Student: Which surface does this minibinder cover?
The target, a DUF1772 domain-containing protein from Hyphomicrobiales: MPPDLIRRLRLCAEISTARACGFSGLATLCLMVGLSSSVATTLKAGGYSALLVACVLLMMAQRARSRPFKRTEIWLMLDDSERPPEALAQQLLGEVRRATFLRFAAYHALAAAVMLASAFLATASRF
The starting binder: VKEKFFKKNFKKFLDLLFSVLFNALDGGDPESVDKAIDDLFDFLLDNDDVSDEAKEIARRLRRAR

Predicted starting complex, target first:
């Protein structure tokens, strides 16, 4: 019924997840620049890091429906006027968090696959 | 030597990444999240194998948050 509420919940979940992934990604990029002595080593570092992020996000997606709604990061981001009724809050926050975590996990899994495939090709081409 | 050092240091890097993600995504308190982020960037700044340019970038990102 209230589509603005569902959209707001999605936005909050996307913001919180993007901030966590952003700090992780920036730290990974700093490491990759700092280790740029070998293309294959650099790509492996980035690929394994992205794979870890994807694995963590998948784990959180599996746990998202069972996490108490008042302990979620989204609940802390909402104003009192934005908060859904408590009878629906557990289901709504759980579903929004799961969908967001799965989407970001897919992004990182794709990035990891690209970087790891590139690292293996770089290793193979050095013959 | 560098491969062994990389494997050892990279594992610690991954542990720190896990800590940041878990605290931020599992509803950790803000102090725990800030500490995890600080530990991750401190690892980058303290690592001798990381270039001075990458360290400067890490310092700027740490200040910008």
């Amino acid at each position: 019924m209230p589509p603005d509420l569902i959209r707001r919940l999605r936005l909050c979940a996307e913001i919180s997840t993007a901030r966590a992934c952003g700090f992780s990604g920036l730290a990974t990029l700093c490491l990759m620049v700092g280790l740029s002595s070998s293309v294959a080593t650099t790509l492996k570092a980035g690929g394994y890091s992205a794979l870890l992020v994807a694995c963590v996000l998948l784990m959180m997606a599996q746990r998202a429906r069972s996490r108490p709604f008042k302990r979620t990061e989204i609940w802390l981001m909402l104003d009192d006027s934005e908060r859904p009724p408590e009878a629906l809050a557990q289901q709504l926050l759980g579903e929004v968090r799961r969908a967001t975590f799965l989407r970001f996990a897919a992004y990182h899994a794709l990035a990891a696959a690209v970087m790891l495939a590139s690292a293996f090709l770089a290793t193979a081409s050095r013959f | 030597v560098k491969e062994k050092f990389f494997k050892k240091n990279f594992k610690k890097f991954l542990d720190l990444l896990f800590s940041v993600l878990f605290n931020a995504l599992d509803g950790g308190d803000p102090e725990s999240v800030d500490k995890a982020i600080d530990d991750l960037f401190d690892f980058l700044l303290d690592n001798d194998d990381v270039s001075d340019e990458a360290k400067e970038i890490a310092r700027r990102l740490r200040r910008a948050r």

Tutor: A mostly helical, largely hydrophobic face with arginines at one edge. All structures and binding outcomes here come from prediction, not measurement. Each step mutates the template, the best binder so far.

Student: What does Asn23Leu/Ala54Leu/Leu61Phe do? Binder Asn23 has no stable contact, while Ala54 meets target Val33 and Leu61 target Leu26.

Tutor: Predicted affinity holds about level, so the template stays. The variant's placement is uncertain, leaving its contacts unknown.

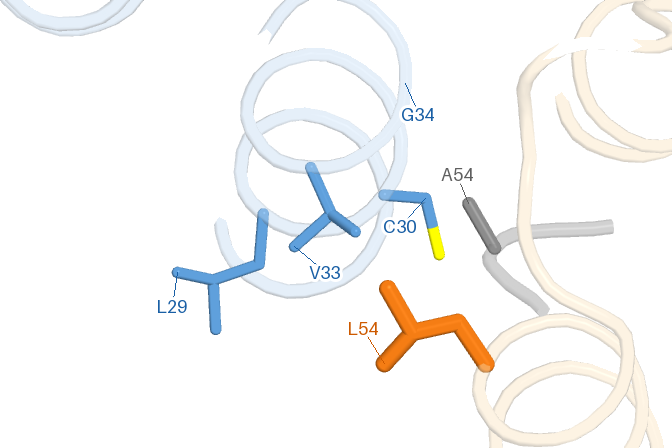
Ala54Leu near target Val33, with the old side chain gray, the new one orange and target residues blue. The close-ups each come from a single predicted structure, whose polar contacts are dashed; the description keeps to bonds found in a majority of the models.

Student: And Phe13Val/Ala54Met? Binder Phe13 lies against target Ala27, Thr28 and Leu31, and Ala54 against Val33.

Tutor: Predicted affinity falls. No reliable pose emerges, but valine may leave a gap where the ring sat, or methionine may crowd the target.

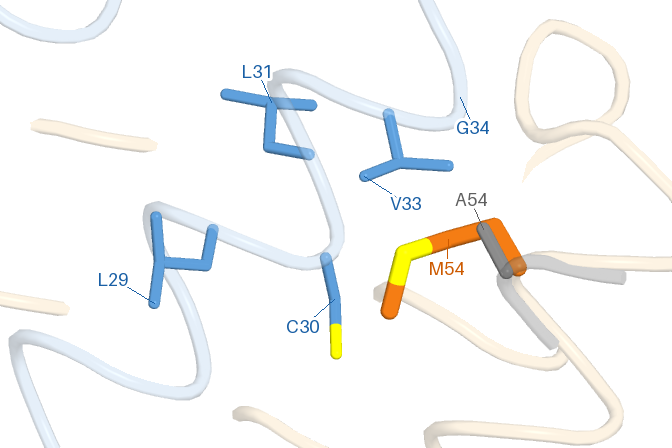
Ala54Met, overlaid on the template's pose, near target Cys30 and Val33.

Student: Leu21Phe/Asp26Arg? Binder Leu21 touches target Ala20, Val53 and Val56. Asp26 meets target Met60, forms salt bridges with Arg63 and Arg67, and hydrogen-bonds to Arg67 through backbone.

Tutor: A predicted loss, with the pose unresolved. An arginine facing arginines probably turns attraction into repulsion, though the bulkier phenylalanine could also contribute.

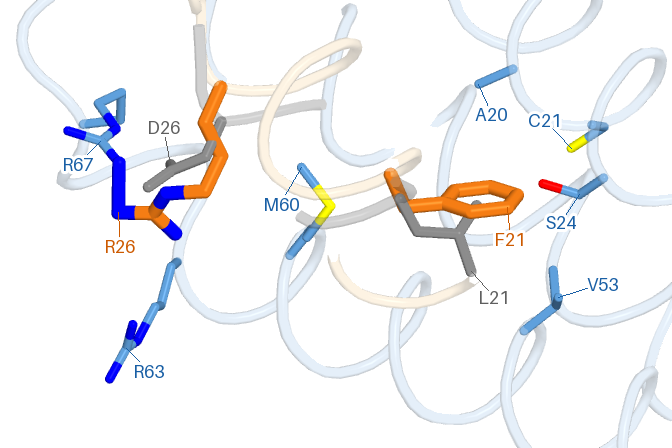
Leu21Phe/Asp26Arg with target Val53, Arg63 and Arg67.

Student: What about Ala54Gly/Ile57Leu/Arg65Leu? Binder Ala54 meets target Val33, Ile57 grazes Cys30, and Arg65 rests on Phe23.

Tutor: Predicted affinity rises, making this the template. Binder Leu57 nestles against target Leu29, Cys30 and Val33, Leu65 keeps Phe23, and Gly54 only skims the surface. Binder Ser51 gains a backbone-to-backbone hydrogen bond with target Gly34. Glycine may let the helices approach while leucine fills the space alongside, but no mutation is isolated.

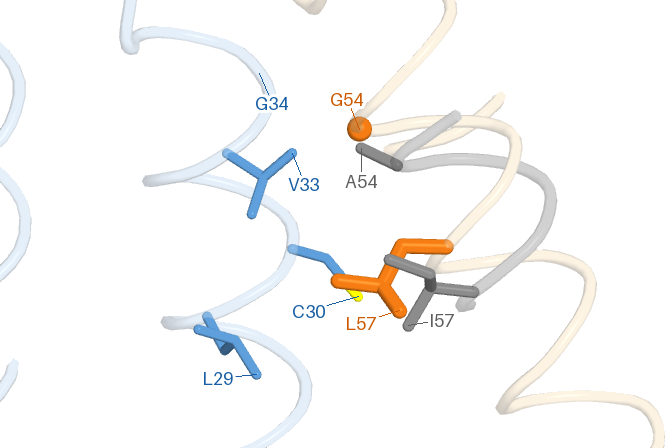
Ala54Gly/Ile57Leu beside target Leu29, Cys30, Val33 and Gly34.

Student: Ser51Leu/Gly54Met, then? Binder Ser51 makes that bond, and Gly54 skims target Cys30, Val33 and Gly34.

Tutor: The result is a predicted loss. The pose is unreliable, but larger side chains might push the backbones apart.

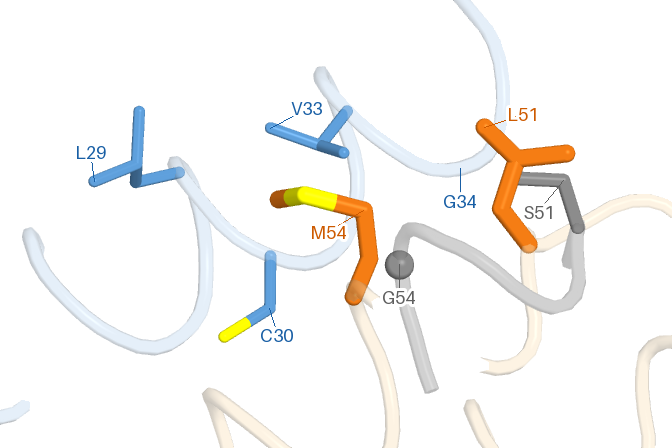
Gly54Met/Ser51Leu, overlaid on the template's pose, near target Val33 and Gly34.

Student: How does Leu14Asp/Ala58Tyr fare? Binder Leu14 contacts target Leu52, and Ala58 target Cys30.

Tutor: Predicted affinity falls sharply, and no trustworthy pose remains. Burying a charge against leucine is costly, and tyrosine may not fit an alanine's space. Either could be responsible.

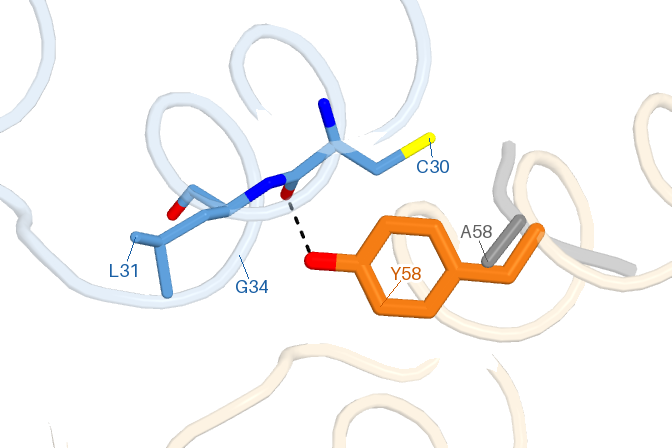
Ala58Tyr near target Cys30, Leu31 and Gly34.

Student: And Leu57Met/Ala58Arg? Binder Leu57 covers target Leu29, Cys30 and Val33, and Ala58 shares Cys30.

Tutor: A large predicted loss, with uncertain placement. Both bulky replacements for binder Ala58 accompany steep drops, suggesting tight space, although neither comes alone.

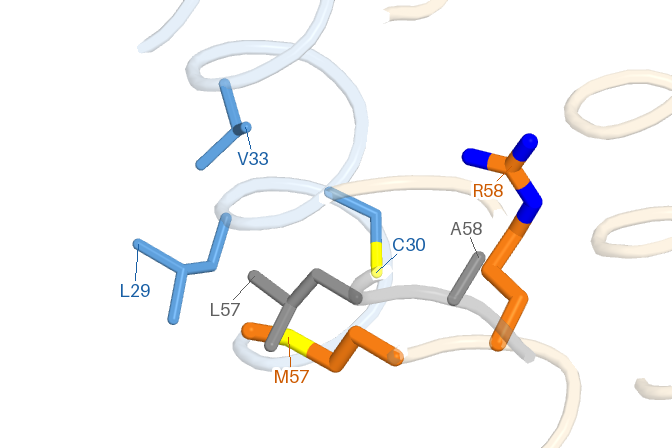
Leu57Met/Ala58Arg near target Leu29, Cys30 and Val33.

Student: What of Ser32Ala/Ile37Val/Asp48Pro/Leu61Ala? Binder Ile37 touches target Phe23 and Leu61 target Leu26, while the others make no lasting contact.

Tutor: This brings a predicted gain and becomes the template. The smaller Val37 and Ala61 keep their partners, and Ala32 and Pro48 stay off the target. Binder Val20 now reaches target Phe23, and Glu3 pairs with target Lys44. Trimming may let the binder settle closer, or proline may stiffen its loop.

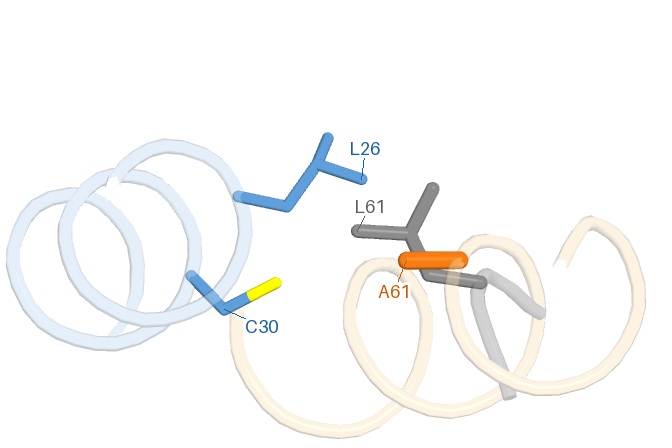
Leu61Ala beside target Leu26 and Cys30.

Student: Glu3Leu/Leu57Tyr/Ala61Arg/Leu65Val? Binder Glu3 has that salt bridge, Leu57 its patch around target Cys30, Ala61 target Leu26, and Leu65 both Phe23 and Leu26.

Tutor: Predicted affinity falls steeply. Without a dependable pose the cause is open, but tyrosine and arginine bring bulk and polarity to a greasy surface.

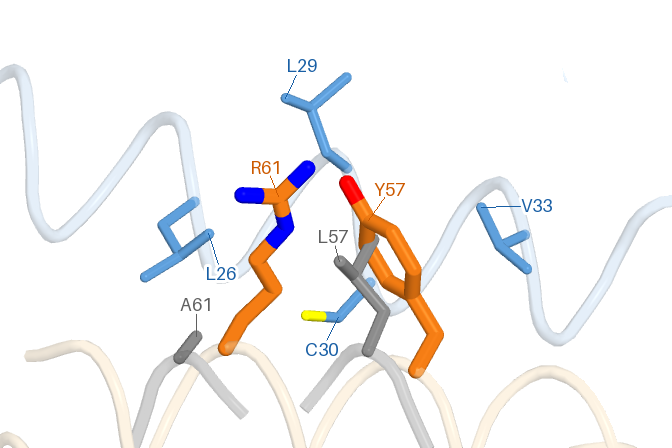
Leu57Tyr/Ala61Arg near target Leu26, Leu29, Cys30 and Val33.

Student: What happens with Phe22Met/Ala24Val? Binder Phe22 leans on target Met59 and Met60, and Ala24 on Ala20.

Tutor: Predicted affinity hardly moves, and the template stands. Met22 keeps both methionines and Val24 adds target Phe23, while binder Glu3 loses its salt bridge. These positions seem to tolerate modest hydrophobic swaps.

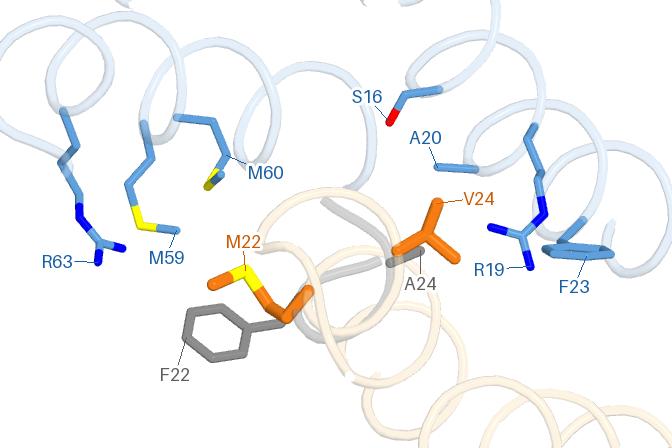
Phe22Met/Ala24Val with target Ala20, Phe23, Met59 and Met60.

Student: Leu17Met/Leu44Trp? Binder Leu17 sits against target Ser24, Ser49 and Leu52, and Leu44 against Leu31.

Tutor: There is a large predicted loss and no clear pose. Tryptophan may be too big, or methionine may fit less snugly than leucine.

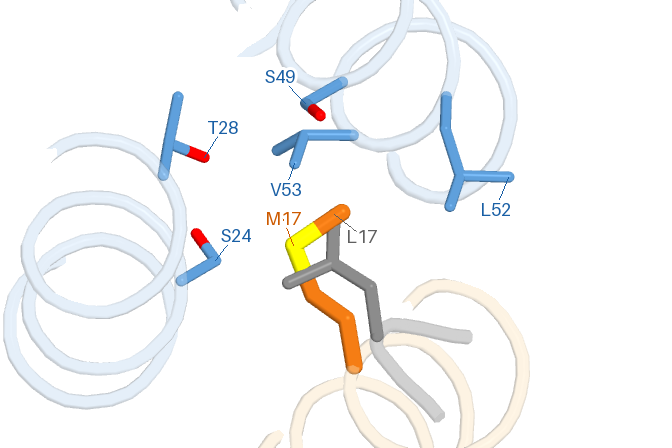
Leu17Met among target Ser24, Ser49 and Leu52.

Student: And Lys2Asn/Phe5Glu, where neither binder residue holds a steady contact?

Tutor: Predicted affinity rises, and both are carried forward. The new residues also lack steady contacts. Elsewhere, binder Val50 gains target Gly34 and Leu35, and Phe13 regains Thr28, while the Glu3 salt bridge goes. The effect looks indirect, perhaps because glutamate suits the start of a helix.

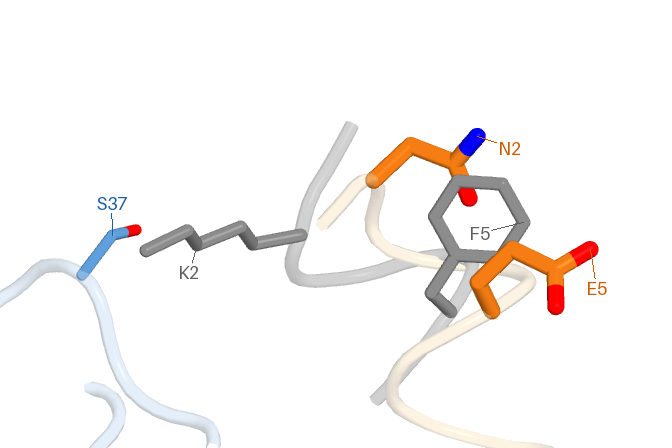
Phe5Glu/Lys2Asn near target Ser37.

Student: Ala36Ser alone? Binder Ala36 has no regular partner on the target.

Tutor: Predicted affinity is essentially unchanged, so alanine stays. Serine finds no partner either, which probably explains it.

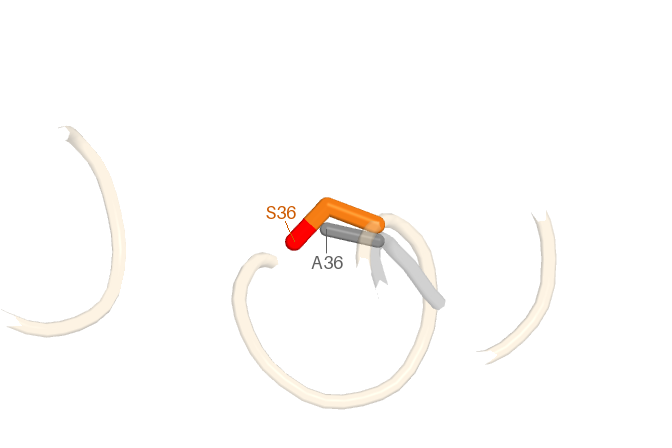
Ala36Ser, with no target residue close enough to draw.

Student: How about Phe22Tyr/Phe41Tyr/Leu44Val? Binder Phe22 meets the target's methionines, Phe41 its Ala27, and Leu44 its Leu31.

Tutor: It comes out as a predicted loss. Tyr41 hydrogen-bonds to the backbone of target Phe23 and Ala27, but Tyr22 keeps only Met60, and Val44 gives up Leu31, just brushing Ala27 and Cys30. The new bonds apparently fail to repay the lost packing and the burial of a hydroxyl.

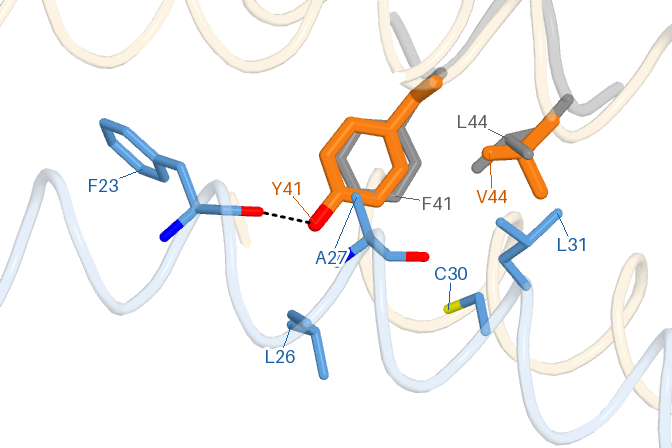
Phe41Tyr/Leu44Val with target Phe23, Ala27 and Leu31.

Student: Asp49Leu? Binder Asp49, in a loop, only brushes target Gly34 and Leu35.

Tutor: A predicted gain, and leucine joins the template. Its contact is just as light. Binder Leu14 and Leu17 pick up target Ser49, while Val50 loses its contacts. Removing a charge beside a nonpolar patch may help, but the contacts don't settle it.

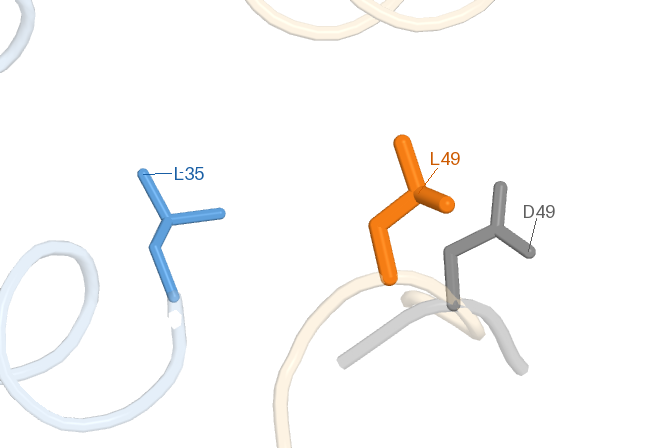
Asp49Leu beside target Leu35.

Student: And Leu49Val, changing that same lightly touching residue?

Tutor: Predicted affinity falls, so leucine remains. Valine brushes the same target residues, so the contacts offer no explanation. Being nonpolar seems insufficient, and valine's branching near the backbone might suit this loop less.

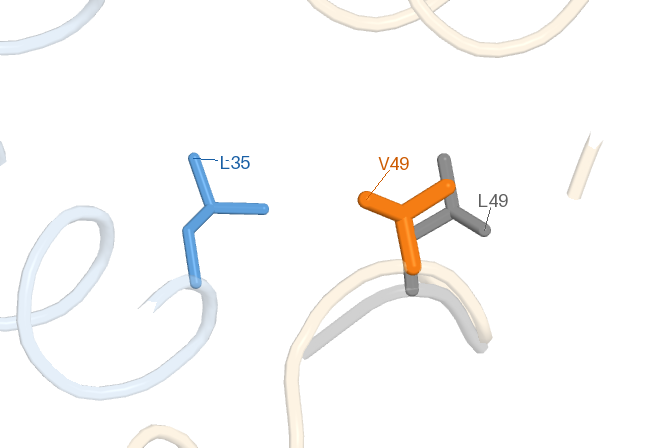
Leu49Val beside target Leu35.

Student: Leu21Phe/Leu25Phe/Leu40Phe/Leu57Ala? Binder Leu21 touches target Ser24, Val53 and Val56. Leu25 sits among target Thr17, Ala20, Leu57, Met60 and Phe101, with a backbone hydrogen bond to Arg97. Binder Leu40 meets target Ala27, and binder Leu57 the Cys30 patch.

Tutor: The predicted loss is large, and the pose is in doubt. The rings may overfill sites that suit leucine, while alanine likely leaves a hole.

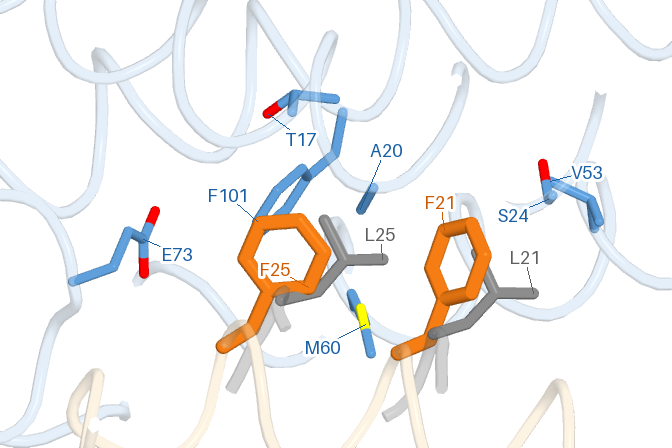
Leu25Phe/Leu21Phe near target Ala20, Val53, Met60 and Phe101.

Student: What about Phe6Leu/Leu65Met? Binder Phe6 contacts target Leu35 and Thr41, and Leu65 target Phe23 and Leu26.

Tutor: Predicted affinity rises, and both are kept. Leu6 retains only target Leu35, and Met65 only Phe23. Thinner contacts don't explain a gain, and neither mutation can be credited alone.

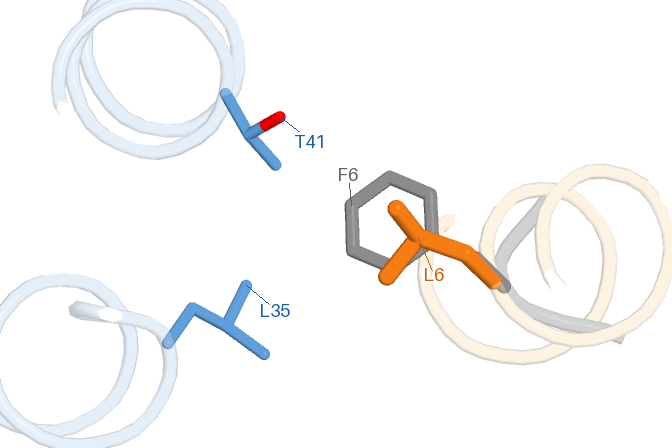
Phe6Leu near target Leu35 and Thr41.

Student: Which design is best overall?

Tutor: That last one, with a large predicted gain over the start and a confidently modelled interface.
Its sequence: VNEKELKKNFKKFLDLLFSVLFNALDGGDPEAVDKAVDDLFDFLLDNPLVSDEGKELARRARRAM

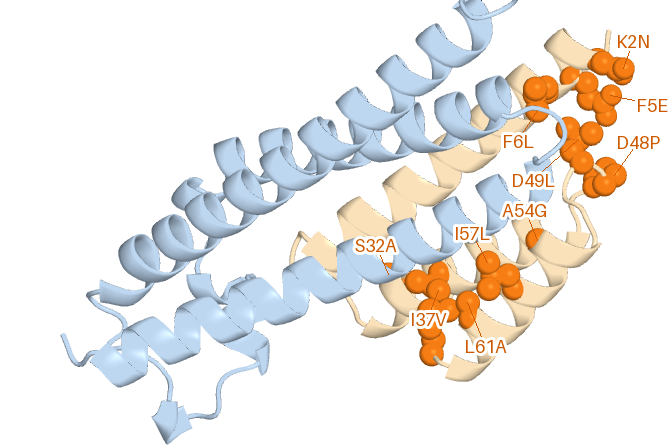
The final complex, target pale blue and binder pale orange, with side chains that differ from the start as orange spheres.

Student: So what does this target want from a binder?

Tutor: The predictions favor a close hydrophobic fit. On the binder's first helix, Phe10, Phe13, Phe18 and Phe22 surround leucines at 14, 17, 21 and 25, with Leu40, Phe41 and Leu44 adding cover around target Ala27. Binder Asp26 supplies a negative charge for target Arg63 and Arg67.

Around target Leu26, Cys30 and Val33, they favor small binder residues at 54, 58 and 61 with leucine at 57, and Ser51's backbone bonded to target Gly34. At binder position 49, leucine outdoes both aspartate and valine.

They disfavor charges in the hydrophobic contact, a positive residue at binder position 26, large rings replacing its contacting leucines, and bulk at 58. Most of these lessons come from combined mutations, so each single preference remains an inference.